Editing a nanobody against a MarR family transcriptional regulator

The target is a MarR family transcriptional regulator from Bacillota: MNTELIKGADTISMFCRLNINMKKDLPIRSSEMGLLILINQSDKLVTPVIAADFFKVKKPMITAMVSNLIRQGYIDKIPSQEDKRSFSLHLTEKASQLVEDTFSEYMKTLELLRNKLGDLDFGKLIALLEKSNSILLEEKSNG

The starting nanobody, numbered sequentially along its chain rather than by an antibody scheme, is: DVQLVESGGGLVQPGGSLRLSCAASESLSSIKRMAWYRQGPGEQRELVAVITSKGDTAYADSVKGRFTISRDNAKNMVYLLMSNLRPEDTAVYYCNRNGRKPWGQGTQVTVSS

Co-folded model of the target and the binder:
């Protein structure tokens, strides 16, 4: 019984470590990188409220991340025309380059996995991870 | 790789209007965000207006109420309608995706009496 769970924990831990070793050193925290990626990929104007909901964290945490990223030259704010306390987050050229470089590294890793596993097995892997993420997000939203 | 070509700039008097155009080499329907930037003499390039694929817009404070960004996915065009132009709007204007290199040649807007 415990053997399969221990193997799962070891396997997941190794997978995460191998992914980290394939990444270049980031000049910002990985949570902050996640925020830049959200801004880059979103089809909405991203606000601190939207970001907090997406990451399932409290708004003050997002505010701190935004302050750090603005100080480092990665984000600009544009106040809402409707509510001056609301603002949207936008990447600077510096941030867009960082996101593009980092995303390219992620795509190379995913392409390697797809090529070596084959399309069918890669598709199964991604589907199971999506299902697993949904389960974990439900548990977090209940806390 | 998407090629973006800006046009529509020119010399205009204060209070005048111009419409800038941005032609994309590929379908805009898959592009989440398009933006106009500008760079004045000796200045850094700044974000002027953003439009998302869902049509949400945002504008820098310096242009609010005077500029309108729009997109026409069928024509693969993004526009910036500039009204009530001021000398401080003088700049090279660029169309881009999230400040991503490479930048196009831009289109010069000069507001002068």
């Amino acid at each position: 019984m415990n053997t399969e769970l221990i193997k799962g924990a070891d396997t997941i831990s190794m997978f995460c470590r191998l992914n980290i070793n394939m990444k270049k050193d980031l000049p910002i925290r990985s949570s902050e990188m996640g925020l830049l990626i959200l801004i880059n990929q979103s089809d909405k104007l991203v606000t601190p409220v939207i970001a907090a909901d997406f990451f399932k964290v409290k708004k003050p945490m997002i505010t701190a991340m935004v302050s750090n990223l603005i100080r480092q030259g990665y984000i600009d704010k544009i106040p809402s025309q409707e509510d001056k306390r609301s603002f949207s987050l936008h990447l600077t050229e510096k941030a867009s380059q960082l996101v593009e470089d980092t995303f390219s590294e992620y795509m190379k890793t995913l392409e390697l996995l797809r090529n070596k596993l084959g399309d069918l097995d890669f598709g199964k892997l991604i589907a199971l991870l999506e299902k697993s993420n949904s389960i974990l997000l439900e548990e977090k939203s209940n806390g | 790789d998407v090629q973006l070509v800006e046009s529509g700039g020119g010399l205009v008097q204060p209070g005048g209007s111009l419409r800038l155009s941005c032609a994309a080499s590929e379908s805009l329907s898959s592009i989440k965000r398009m933006a106009w930037y500008r760079q004045g003499p000796g200045e850094q390039r700044e974000l002027v207006a953003v439009i998302t694929s869902k049509g949400d817009t945002a504008y820098a404070d310096s242009v609010k109420g005077r500029f309108t960004i729009s997109r026409d996915n069928a024509k693969n065009m993004v526009y910036l309608l500039m009204s009530n132009l001021r000398p401080e709007d003088t700049a090279v204007y660029y169309c881009n995706r999230n400040g991503r290199k490479p930048w196009g040649q831009g289109t010069q807007v000069t507001v002068s009496s």

All structures and binding effects here are computed predictions, not laboratory measurements.

Trial 1. With the starting nanobody as the baseline, K32->F in CDR1 and G99->I in CDR3 are predicted to weaken binding. Isoleucine packs against target L91, T92, E93 and S96, where glycine made little contact. Phenylalanine, however, keeps target D43 but lets go of S42, while binder K54 loses its salt bridge to D43 and binder T52 loses packing. The cost at this polar target loop may outweigh the gain in CDR3.

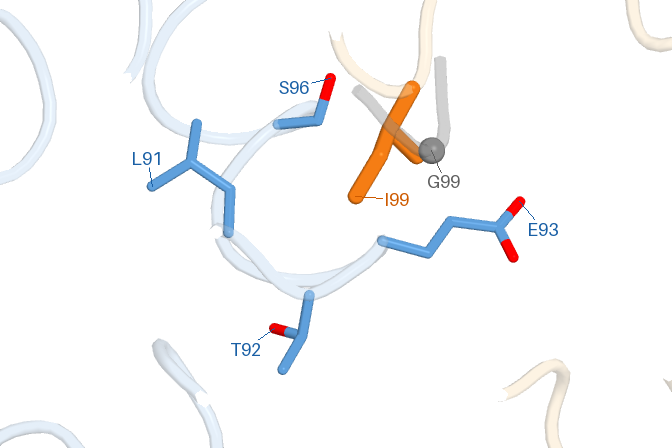
G99->I beside target L91, T92, E93 and S96, with the old side chain gray, the new one orange and target residues blue. Each close-up shows one of several predicted models, with close polar atoms joined by dashes; only those that persist from model to model count as bonds in the text.

Trial 2. T57->D in CDR2 and G99->D in CDR3 also weaken predicted binding. The original residues only graze the target, T57 at L45 and G99 at E93 and S96. The edited nanobody has no reliable modelled position, so its contacts are unknown. Repulsion between the new D99 and target E93 is plausible, but unconfirmed.

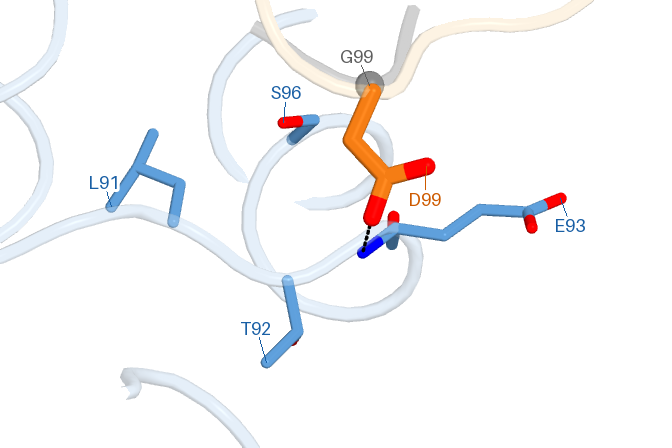
G99->D with target L91, T92, E93 and S96.

Trial 3. A58->L and Y59->A, neighbors in CDR2, are predicted to weaken binding greatly. In the baseline, A58 rests against target I78 and Y59 against target Q81. The edits add bulk at one position and remove an aromatic ring at the next. Either could spoil the fit, but the complex is too uncertain to show how.

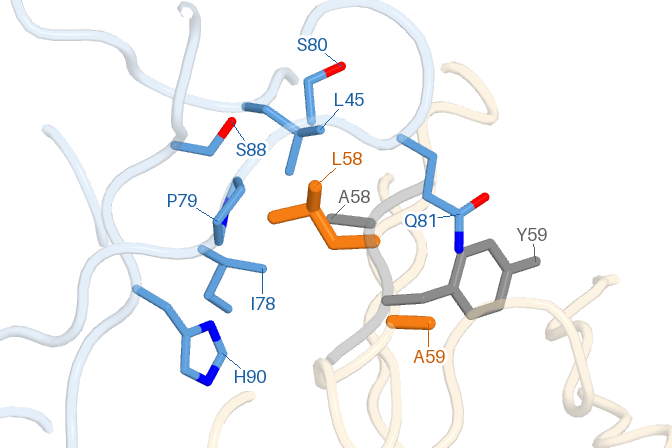
A58->L and Y59->A with target residues including L45, I78, Q81 and H90.

Trial 4. K32->P in CDR1 and K101->T in CDR3 leave predicted binding about the same. Proline lies against target Q41 instead of S42 and D43. Threonine hydrogen-bonds to target Q97, which the lysine only brushed, while binder K54 loses its salt bridge to target D43. Gains and losses may cancel, and the baseline stays.

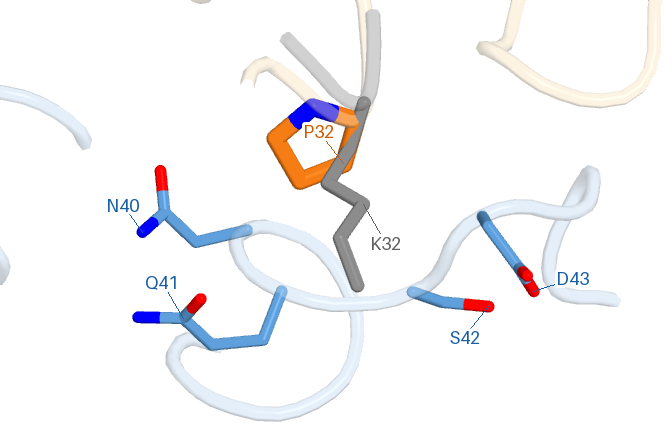
K32->P with target N40, Q41, S42 and D43.

Trial 5. The CDR2 edits V50->P and S53->P make little difference to predicted binding. P50 keeps valine's contact with target H90 and adds L45, as might suit another compact, nonpolar side chain. P53 stays at the margin of target D43, like the serine before it. Binder K54 again loses its salt bridge, and neither edit is kept.

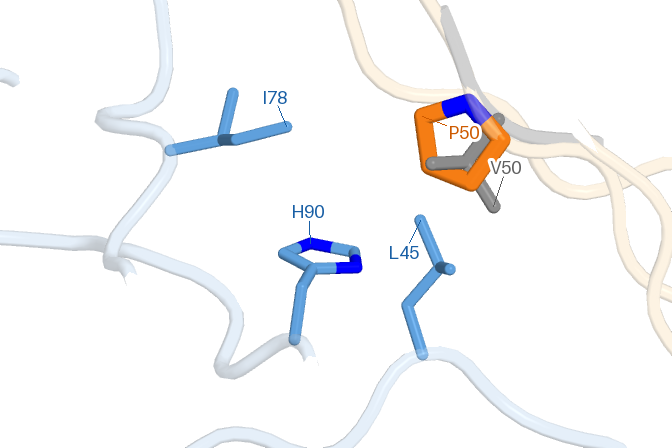
V50->P with target L45, I78 and H90.

Trial 6. When T52->E and Y59->L are made in CDR2, predicted binding weakens sharply. Baseline T52 nestles against target D43, K44 and L45 and hydrogen-bonds to the D43 backbone. Glutamate would bring extra length and a negative charge close to that aspartate, while leucine removes the ring that meets target Q81. No dependable complex emerges, so both explanations are tentative.

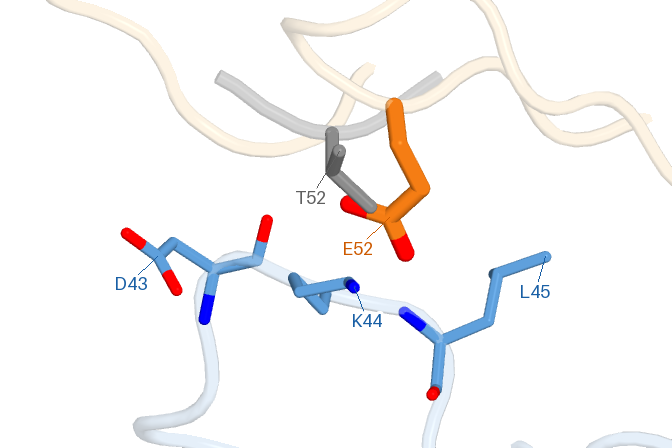
T52->E with target D43, K44 and L45.

Trial 7. T57->V and A58->V in CDR2 are predicted to weaken binding. V57 remains peripheral, skimming target L45 and Q81, while V58 keeps alanine's contact with target I78 and adds L45. Valine seems a natural partner for these hydrophobic residues, and the contacts do not explain the decline.

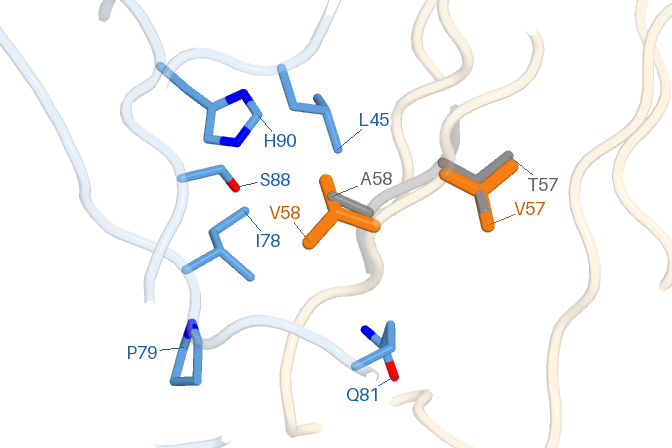
T57->V and A58->V with target residues including L45, I78 and Q81.

Trial 8. Pairing S53->E with Y59->Q in CDR2 weakens predicted binding. Where serine hardly met target D43, glutamate now puts a like charge close to it, and binder T52 stops packing against that residue. Q59 gives up tyrosine's contact with target Q81 and only skims I78 and P79. Both repulsion and lost packing could contribute.

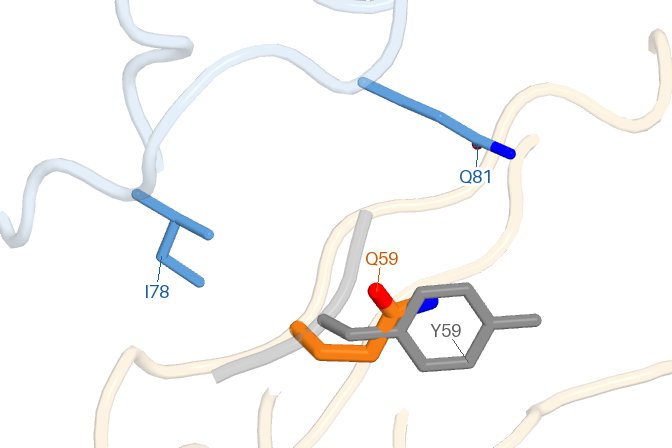
Y59->Q with target I78 and Q81.

Trial 9. K32->P and R33->Q in CDR1 are predicted to strengthen binding, and together they enter the baseline. P32 sits against target Q41 and D43 rather than S42 and D43. Arginine hydrogen-bonded to the target backbone at I39 and K44, and the shorter, neutral glutamine does so at I39 and S42, so these bonds evidently need no charge. K32->P brought no gain with a different partner in trial 4, which hints at a role for Q33 without isolating it.

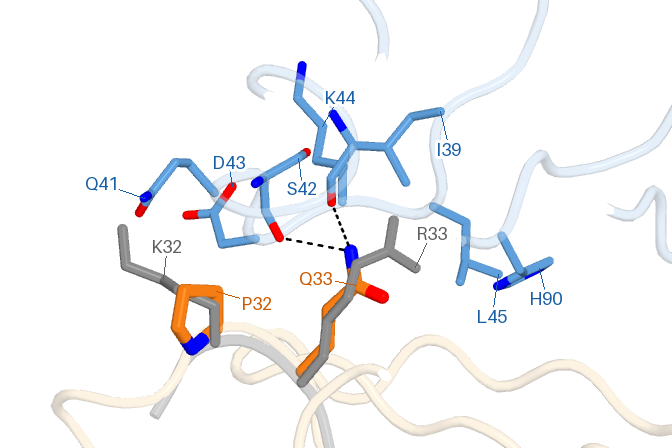
K32->P and R33->Q with target residues including I39, Q41, S42, D43 and K44.

Trial 10. Y59->F in CDR2 and K101->R in CDR3 have essentially no effect on predicted binding. Phenylalanine leaves target Q81 and just grazes I78. Arginine lies loosely near target E93, Q97 and E100, where lysine brushed only Q97. These conservative edits keep the ring and the positive charge but form no firm new contact, and neither is adopted.

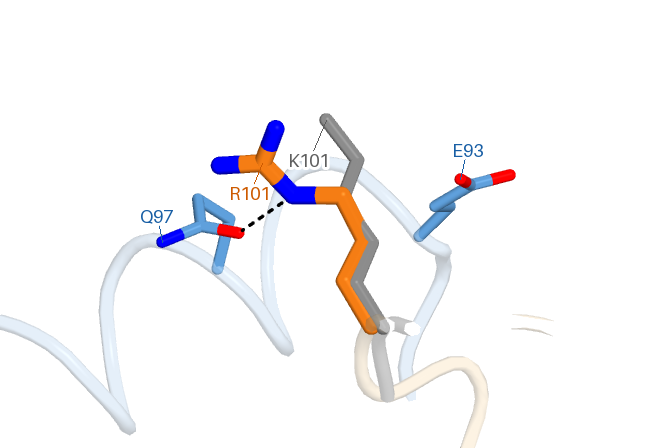
K101->R with target E93 and Q97.

Trial 11. With N98->H and G99->P in CDR3, predicted binding holds about steady. Histidine keeps asparagine's hydrogen bond to the target N40 backbone but loses those to the N40 side chain and to S96. Proline fills space against target L91 through E93 and S96, and binder R100 gains a bond to N40. Meanwhile binder Q33 swaps its bond to target I39 for one to K44, and binder T52 loses its bond to D43. The exchange appears even, and the baseline stands.

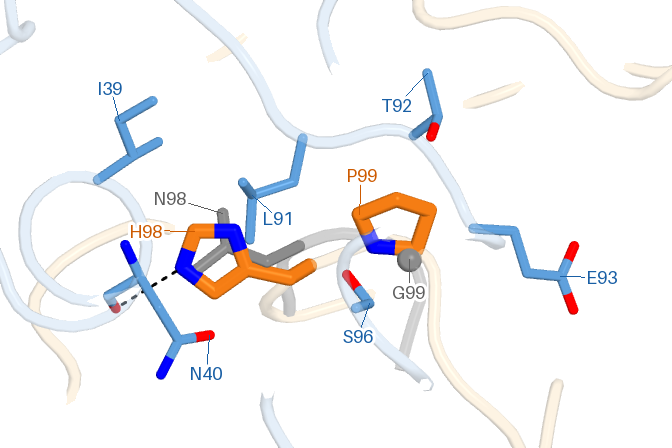
N98->H and G99->P with target I39, N40, L91, T92, E93 and S96.

Trial 12. V50->L and T52->S in CDR2 are predicted to weaken binding. Leucine adds target L45 to valine's contact with H90. Serine preserves the hydrogen bond to the target D43 backbone but, lacking threonine's methyl group, no longer packs on that residue. Binder P32 also loses D43, and binder N98 its bond to the target N40 backbone. New hydrogen bonds from binder Y37 to target H90 and binder K54 to target D43 apparently do not compensate.

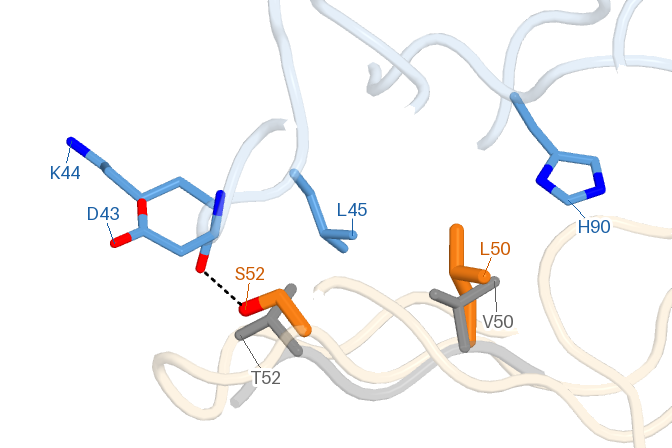
V50->L and T52->S with target D43, K44, L45 and H90.

Trial 13. Y59->L in CDR2 and N98->R in CDR3 greatly weaken predicted binding. Leucine drops the contact with target Q81 and scarcely reaches I78. Arginine retains the backbone hydrogen bond to target S96 but loses asparagine's bonds to N40, and binder R100 loses packing on target E100. Arginine may be too long for a place that tolerated histidine, though Y59->L also featured in the steep decline of trial 6.

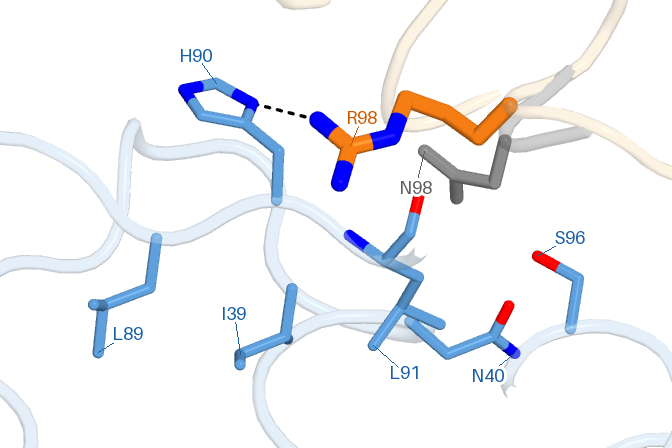
N98->R with target residues including I39, N40, L91 and S96.

Trial 14. For V50->T and S53->D in CDR2, the prediction is much weaker binding. The complex cannot be modelled reliably, leaving only the old contacts as a guide. Threonine puts a hydroxyl where valine offers a nonpolar surface to target H90. Aspartate places a negative charge near target D43, echoing the glutamate of trial 8.

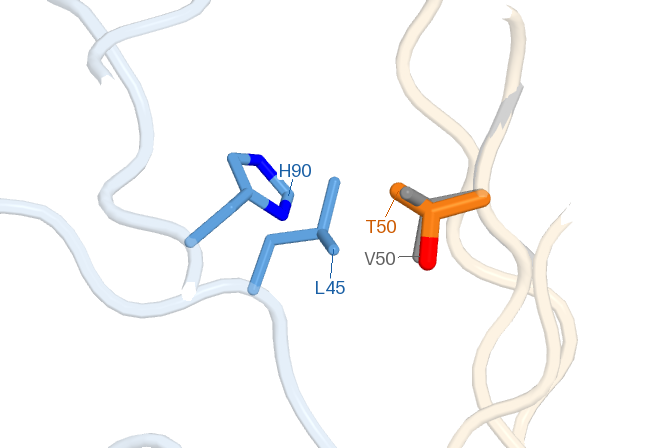
V50->T with target L45 and H90.

Trial 15. D56->E in CDR2 and G99->A in CDR3 are predicted to strengthen binding, and both are carried forward. Aspartate touched only target L45, whereas the longer glutamate also packs against K44 and hydrogen-bonds to the L45 backbone. Alanine's methyl group settles against target T92 and E93, which glycine left largely uncovered. Binder Q33 shifts a bond from target I39 to K44, and binder N98 loses its bond to the N40 side chain. Both small extensions plausibly improve the fit, but their shares are unknown.

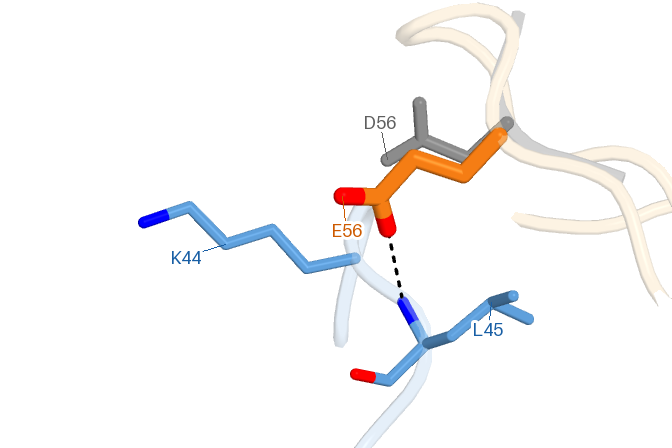
D56->E with target K44 and L45.

Trial 16. P32->K and A99->G, which restore the starting residues in CDR1 and CDR3, weaken predicted binding. Lysine keeps target D43 but loses Q41, and glycine gives up the packing on target T92 and E93. Binder K101 loses its salt bridge to E93, and binder Q33 its bond to target K44, although binder N98 regains its bond to N40. This suggests that P32, A99 or both contribute to the baseline, which is retained.

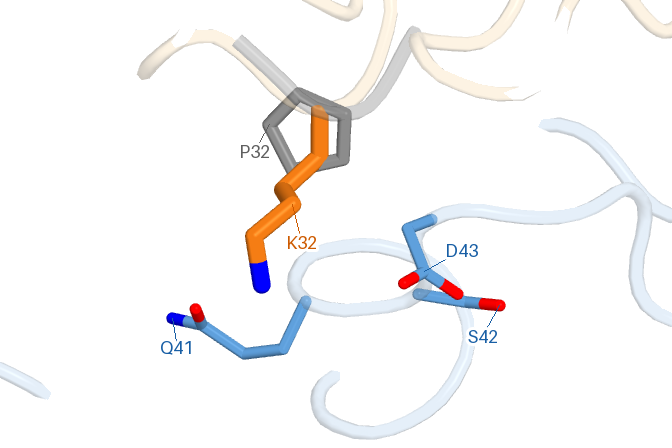
P32->K with target Q41, S42 and D43.

Trial 17. P32->Q in CDR1 and Y59->F in CDR2 leave predicted binding roughly unchanged. Glutamine meets target S42 and D43 in place of Q41 and D43. Phenylalanine packs against target Q81, which tyrosine only grazes in this baseline. Neither proline nor the tyrosine hydroxyl appears essential, but the edits offer no advantage and are set aside.

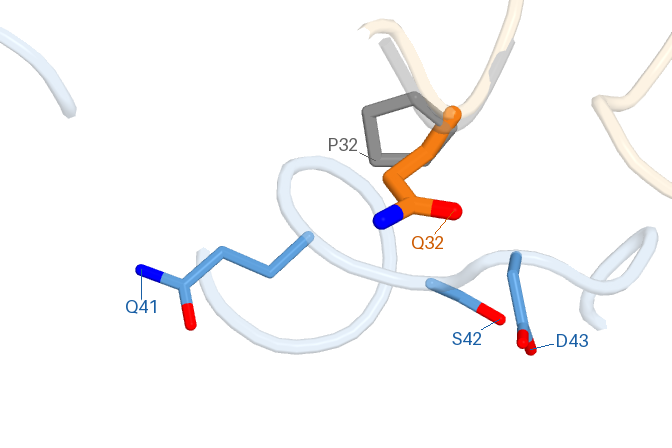
P32->Q with target Q41, S42 and D43.

The best design overall comes from trial 15 and carries K32->P, R33->Q, D56->E and G99->A. It is predicted to bind far more strongly than the starting nanobody, with moderate confidence in the modelled interface.

Its sequence is: DVQLVESGGGLVQPGGSLRLSCAASESLSSIPQMAWYRQGPGEQRELVAVITSKGETAYADSVKGRFTISRDNAKNMVYLLMSNLRPEDTAVYYCNRNARKPWGQGTQVTVSS

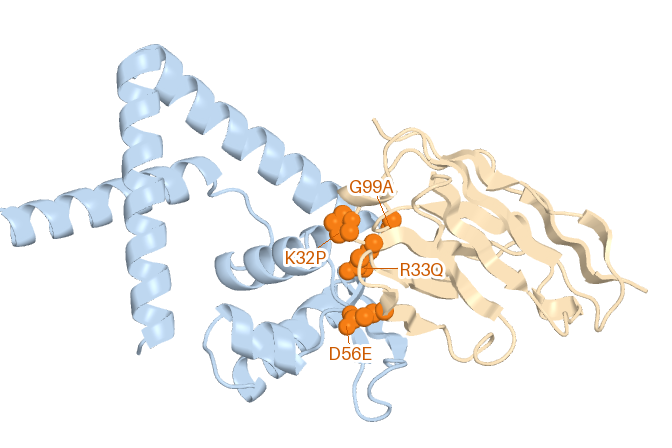
The whole final complex, with the target pale blue, the binder pale orange and the side chains that differ from the start shown as orange spheres.

Against this target, the predictions favor a close fit around the loop from S42 to L45, using its exposed backbone. Binder positions 33, 52 and 56 hydrogen-bond to that backbone, best served here by neutral glutamine, compact threonine and the reach of glutamate. Binder K54 supplies a positive charge for target D43, and proline or glutamine fits alongside at binder position 32. Nonpolar binder L47 and V50 cover target I78 and H90.

In CDR3, the predictions favor a modest polar side chain at position 98 to bond with target N40, and a small one such as alanine at 99 against target T92 and E93. Positive binder R100 and K101 pair with target E100 and E93, while framework W103 also hydrogen-bonds to E93.

Because the edits come in pairs, the cautions apply to combinations. The predictions disfavor designs with acids at binder positions 52, 53 or 99, near target D43 or E93, as well as those with arginine at 98 or extra bulk at 58. They also favor keeping an aromatic ring at binder position 59, since every design without one has weaker predicted binding, though its light contacts do not fully explain why.